The target is the MGS-like domain of the bifunctional purine biosynthesis protein PurH from Aquifex aeolicus.

Target sequence: MRAIISVYRKEGIDKLAKALQELGYEIVSTGGTAKYLREKGISVKEVSEITGFPEILEGRVKTLHPVVHGGILFRDWVEKDKEEIEKHGIKPIDVVVVNLYPFEEKLKEGLTDKDLMEFIDIGGPTLIRAAAKNFFRVVILV

Starting binder: QNPFRRMSKRRKRIILIILILAYAMKNGIDMSLEEAEEAAEGFSTDEDEYDEQMEELYKKVISQ

Predicted structure:
Amino acid sequence: MRAIISVYRKEGIDKLAKALQELGYEIVSTGGTAKYLREKGISVKEVSEITGFPEILEGRVKTLHPVVHGGILFRDWVEKDKEEIEKHGIKPIDVVVVNLYPFEEKLKEGLTDKDLMEFIDIGGPTLIRAAAKNFFRVVILV
Amino acid sequence: QNPFRRMSKRRKRIILIILILAYAMKNGIDMSLEEAEEAAEGFSTDEDEYDEQMEELYKKVISQ
Repeated sequence: MRAIISVYRKEGIDKLAKALQELGYEIVSTGGTAKYLREKGISVKEVSEITGFPEILEGRVKTLHPVVHGGILFRDWVEKDKEEIEKHGIKPIDVVVVNLYPFEEKLKEGLTDKDLMEFIDIGGPTLIRAAAKNFFRVVILV
Repeated sequence: QNPFRRMSKRRKRIILIILILAYAMKNGIDMSLEEAEEAAEGFSTDEDEYDEQMEELYKKVISQ
């Protein structure tokens, strides 16, 4: 069993991640989330470890990969879907934990345009949409 | 449709424990894994009521 955790606000996420591990989930996470969890003594895999592709463009591209989205989107009630993920070495992602940047709050802080655009998140909303599309199998926690 | 009806009993128990923990965290309640496991044991023994209770909890967890 595998869970992906990618959060902006980290309060309590270490407790949830630890509980997931004790319940038999392998934890996959992104940069800042992974660092936080490791500092709390929780063993995690980075997304790059499951994709075989590094984070690029200063983290603007990290979860946008077929291994991640295939693990979320496959239908375990469809034999061809199960065959396809096995063929490509894609493992199921059964739990998705995401919370989003408070972009509207950042707009009010008077940041420069360059600083502000780094709070426009793509990966998080896309993970949420993928999990929601497959809600029969995948649990989404926001 | 209720997604939990097609899950095995083992998988539903694991997900229920996770949902209880997530609900507690969302409401500022400090709950241990052991406490969540105990709370999960208090859910209905009737399969249809159990699945409805899980769906109701899930809706609370994913909404404000």

All structures and binding changes here come from computation, not measurement.

## Design 1

Does p.Pro3Leu damage the starting binder's hold on the target?

It doesn't; predicted binding is stable. In the binder's opening loop, Pro3 rests against target Phe135 and Phe136. Leucine keeps only Phe135, apparently at little cost. The starting binder remains the template, the best design so far.

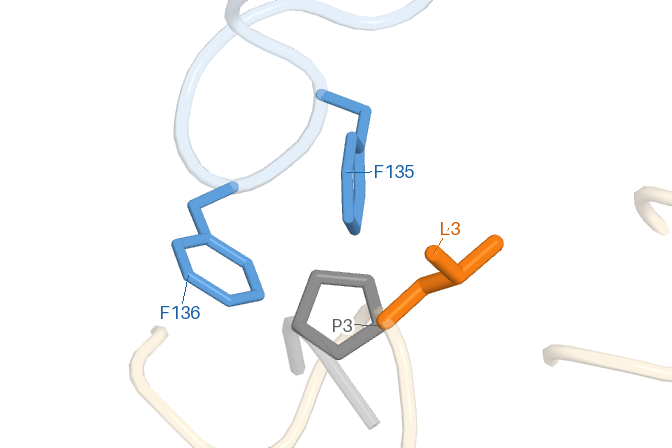
The edit p.Pro3Leu beside target Phe135 and Phe136, with the old side chain gray, the new one orange and target residues blue. Here and below, any dashes link polar atoms that lie close in one sampled model; only those that persist from model to model count as bonds in the text.

## Design 2

Should you expect p.Met31Val to leave binding intact, or change it?

Leave it intact, the prediction says. This binder loop residue hydrogen-bonds to target Lys15 through its backbone, which valine also does. The edit is dropped.

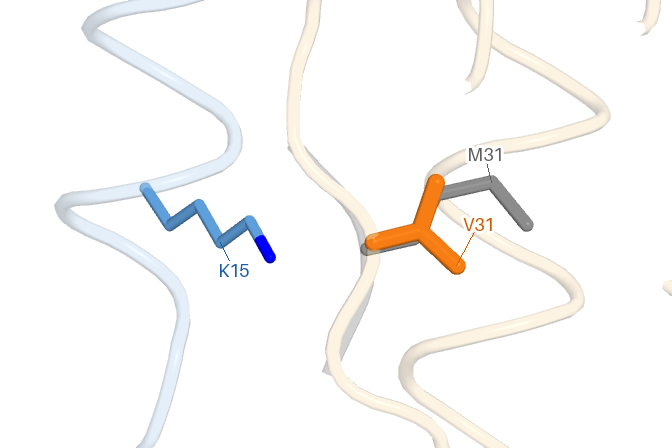
The edit p.Met31Val beside target Lys15.

## Design 3

What does p.Pro3Leu + p.Arg11Glu do to affinity?

It lowers predicted affinity, so the template stands. Binder Arg11, in helix 1, hydrogen-bonds to the backbone of target Arg137, whereas glutamate finds no lasting partner. Since p.Pro3Leu alone is neutral, p.Arg11Glu is the likely cause. Design 2 loses the same bond harmlessly, so the trouble may be negative charge near target Asp76.

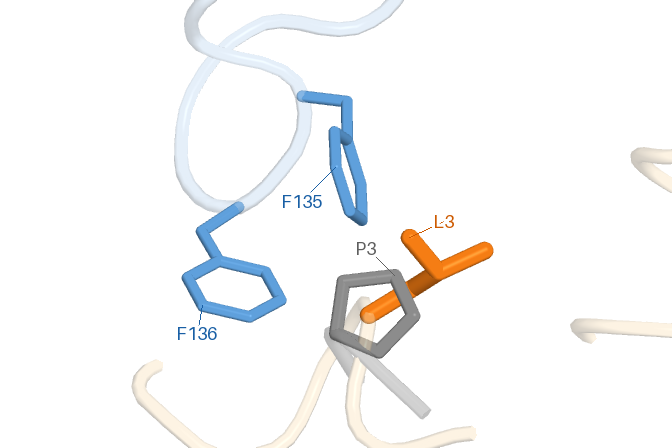
The edit p.Pro3Leu beside target Phe135 and Phe136.

## Design 4

True or false: p.Ile15Ala + p.Asp51Asn + p.Ile62Asn strengthens binding?

True, predicted binding improves slightly, and this becomes the template. In helix 3, binder Ile62 only grazes target Ile140 and Val142; asparagine hydrogen-bonds to their backbones and rests against target Leu141. Binder Ala15 largely gives up isoleucine's packing with target Val139, and position 51 stays out of steady contact. Meanwhile, binder Arg11 trades its hydrogen bond for a salt bridge with target Asp76. The edits arrive together, so none earns sole credit.

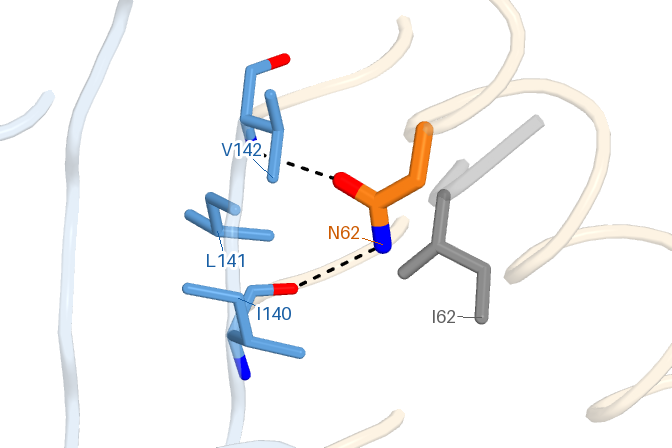
The edit p.Ile62Asn beside target Ile140, Leu141 and Val142.

## Design 5

Does p.Arg11Gln + p.Leu21Met + p.Leu33Asn make the binder less effective?

Yes, predicted binding is far weaker, and the edits are discarded. Uncharged Gln11 loses the salt bridge to target Asp76. In helix 2, binder Leu33 lies against target Glu22 and Leu23; asparagine instead hydrogen-bonds to Glu22 and the backbone of target Ala19. Binder Met21 touches Ala19 as leucine does. Lost charge pairing and lost hydrophobic packing may both contribute.

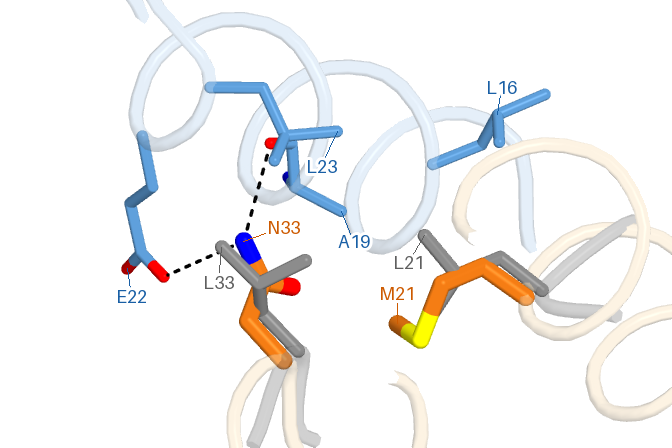
The edits p.Leu33Asn + p.Leu21Met beside target Leu16, Ala19, Glu22 and Leu23.

## Design 6

Does p.Val61Arg damage binding?

It does; predicted binding suffers greatly, and the template stays. Binder Val61, in helix 3, just brushes target Leu141 and Val142. Long, charged arginine may not fit there, but this binder cannot be placed reliably on the target, so the cause is uncertain.

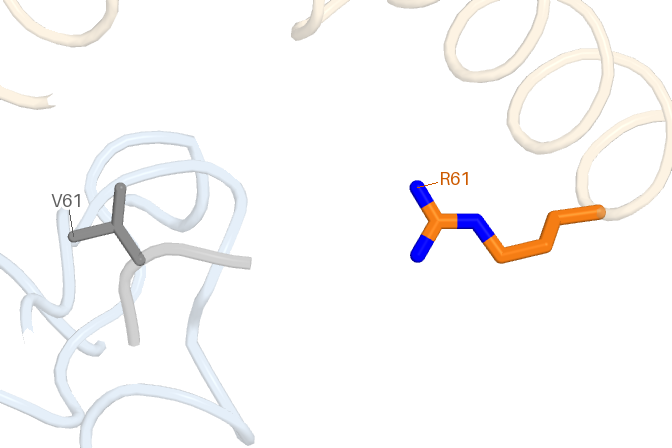
The edit p.Val61Arg, with the old binder laid onto the new pose and no target residue near enough to draw.

## Design 7

Should you expect p.Leu57Phe to preserve binding, or alter it?

Preserve it, as modelled. Neither side chain at this helix 3 position steadily touches the target, which probably explains why the larger ring gains nothing. The template keeps leucine.

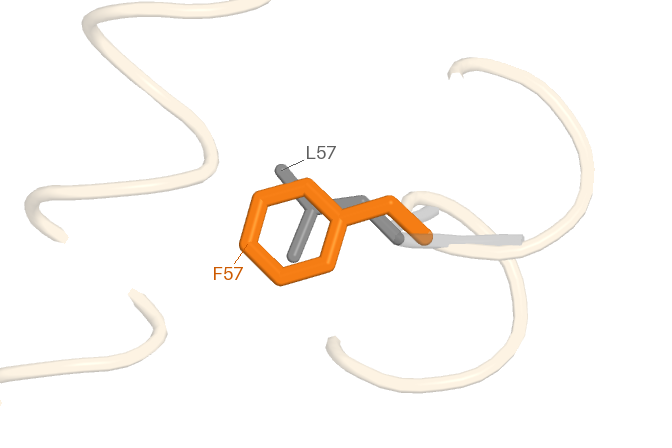
The edit p.Leu57Phe, with no target residue near enough to draw.

## Design 8

What does p.Arg6Phe do to affinity?

It leaves computed affinity about the same and is not kept. At this binder loop position, both arginine and phenylalanine lean on target Phe136, suggesting that this contact needs no charge.

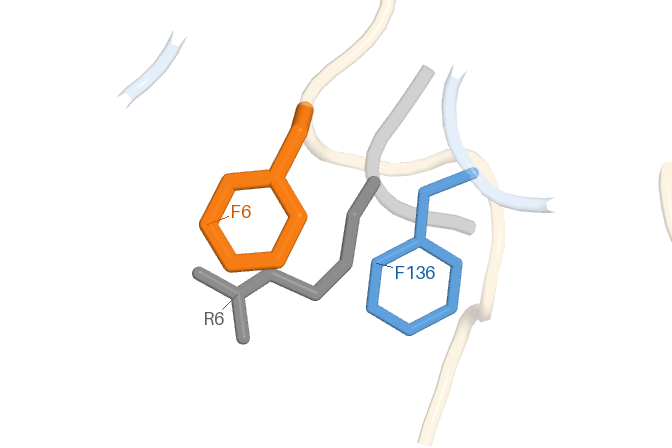
The edit p.Arg6Phe beside target Phe136, with the old binder laid onto the new pose.

## Design 9

True or false: p.Met25Thr strengthens binding?

False; predicted binding gets weaker. From helix 1, binder Met25 spans target Gly12, Ile13 and Leu16, while threonine reaches only Gly12. Binder Lys26 also loses its hydrogen bond to the backbone of target Val142. This patch seems to need a long nonpolar side chain, and methionine stays.

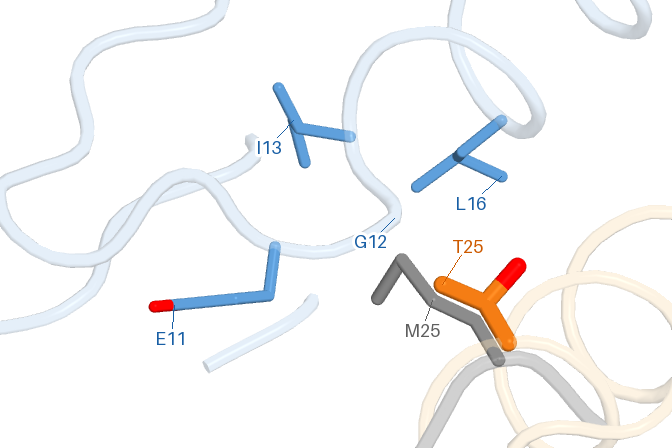
The edit p.Met25Thr beside target Glu11, Gly12, Ile13 and Leu16.

## Design 10

Does p.Asn62Val make the binder less effective?

Yes, it is predicted to bind less well, so asparagine stays. Valine touches target Val142 but cannot reproduce the amide's hydrogen bonds to the backbones of target Ile140 and Val142, and it loses contact with Leu141. This single edit suggests that the exposed backbone prefers a polar partner.

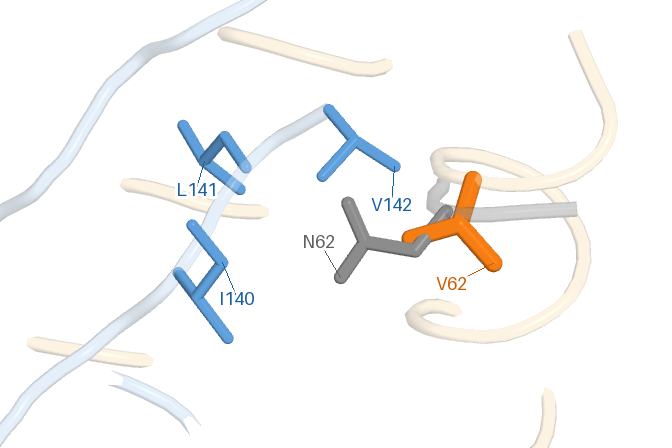
The edit p.Asn62Val beside target Ile140, Leu141 and Val142.

## Design 11

Does p.Met7Ile damage binding?

It doesn't; modelled binding holds steady. Either hydrophobic side chain sits against target Phe136, and neighboring contacts in the binder's loop reshuffle without evident benefit. The template is unchanged.

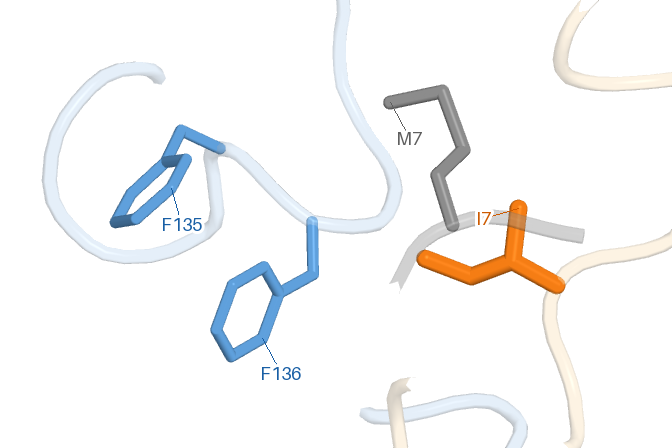
The edit p.Met7Ile beside target Phe135 and Phe136.

## Design 12

Should you expect p.Leu19Ile + p.Tyr50Phe to leave binding intact, or change it?

Change it for the better, according to the prediction, and both edits enter the template. Binder Leu19, in helix 1, skims target Leu141, while isoleucine makes no steady contact. Nor does either ring at position 50 in helix 3.

Elsewhere, binder Arg11 and Tyr58 gain hydrogen bonds to the backbones of target Arg137 and Ile140, respectively, and binder Ile18 meets target Leu23. The helices may settle differently, but the edited residues' own contacts do not explain the gain.

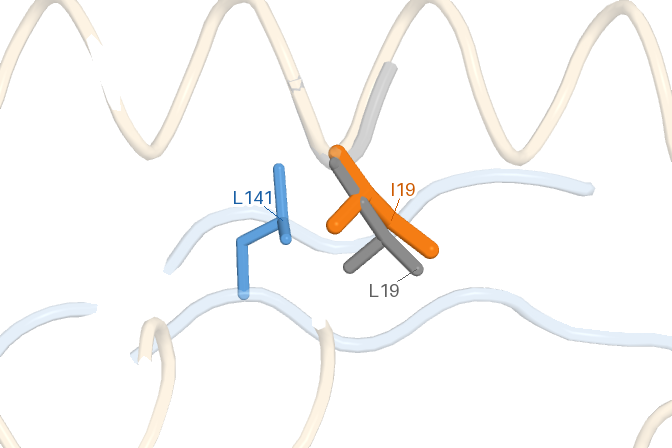
The edit p.Leu19Ile beside target Leu141.

## Design 13

What does p.Ile18Tyr do to affinity?

It raises predicted affinity and joins the template. Binder Ile18, in helix 1, nestles against target Leu20, Leu23 and Tyr25. Tyrosine keeps these partners and also reaches Val95, Val139 and Leu141 on the target's strands. Its ring probably fills a hydrophobic hollow that isoleucine only partly occupies.

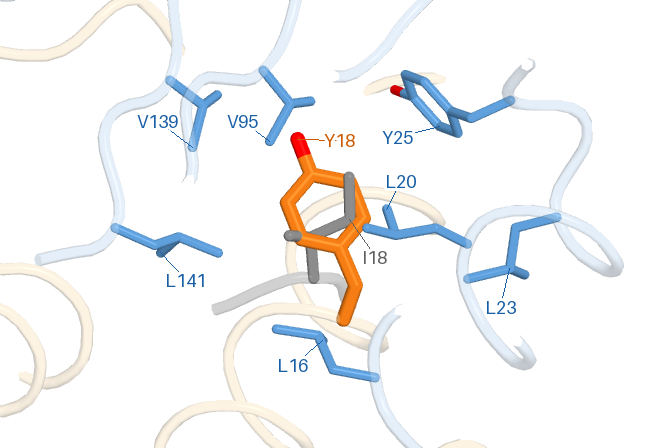
The edit p.Ile18Tyr among target Leu16, Leu20, Leu23, Tyr25, Val95, Val139 and Leu141.

## Design 14

True or false: p.Val61Ile strengthens binding?

False; computed binding weakens, so valine stays. Isoleucine still grazes target Val142 but no longer Leu141. Binder Ala22 also loses Leu141, and binder Met31 loses its hydrogen bond to target Lys15. As perhaps with arginine, extra bulk here may nudge the binder out of position.

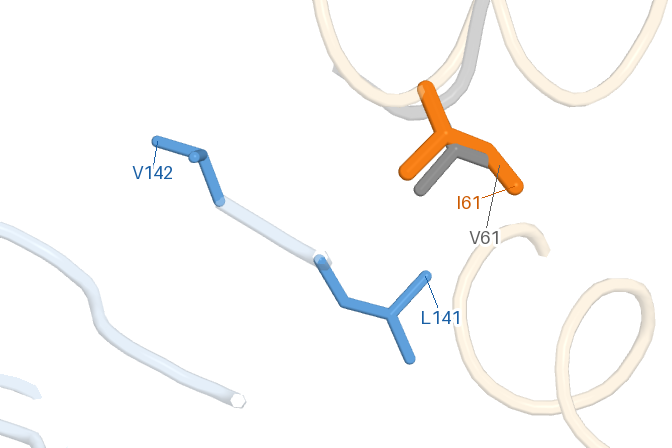
The edit p.Val61Ile beside target Leu141 and Val142.

## What this target wants

Design 13 is the best overall, with a confidently modelled interface and far better predicted binding than the start. It carries p.Ile15Ala + p.Ile18Tyr + p.Leu19Ile + p.Tyr50Phe + p.Asp51Asn + p.Ile62Asn.

Final binder: QNPFRRMSKRRKRIALIYIILAYAMKNGIDMSLEEAEEAAEGFSTDEDEFNEQMEELYKKVNSQ

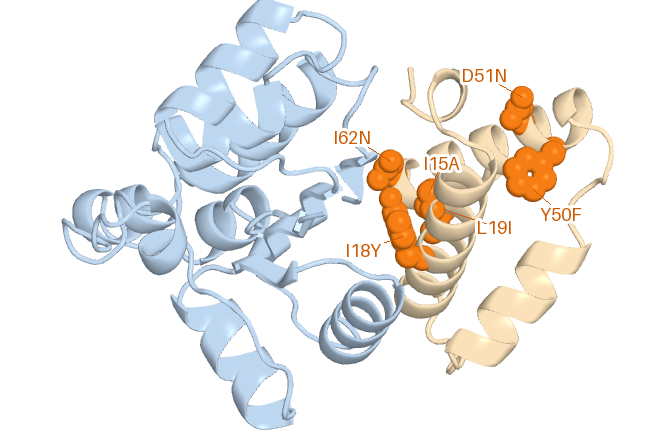
The final complex, with the target pale blue, the binder pale orange and side chains that differ from the start as orange spheres.

The predictions favor a large aromatic residue at binder position 18, between the target's helix and strands, and a long nonpolar one at 25, against target Ile13 and Leu16. At binder position 62, they favor an amide that can bond to the backbone of target Ile140 and Val142. Binder Tyr58 against target Val139 and Ile140, and binder Asp30 paired with target Lys15, also belong to the interface, though neither is tested.

The predictions argue against shortening binder Met25, enlarging Val61 or making Asn62 nonpolar. Less directly, they support keeping binder Leu33 hydrophobic and Arg11 positive, although Arg11 has no steady target contact in the final model. Binder positions 3, 6, 7, 31 and 57 tolerate the edits tried but gain nothing from them.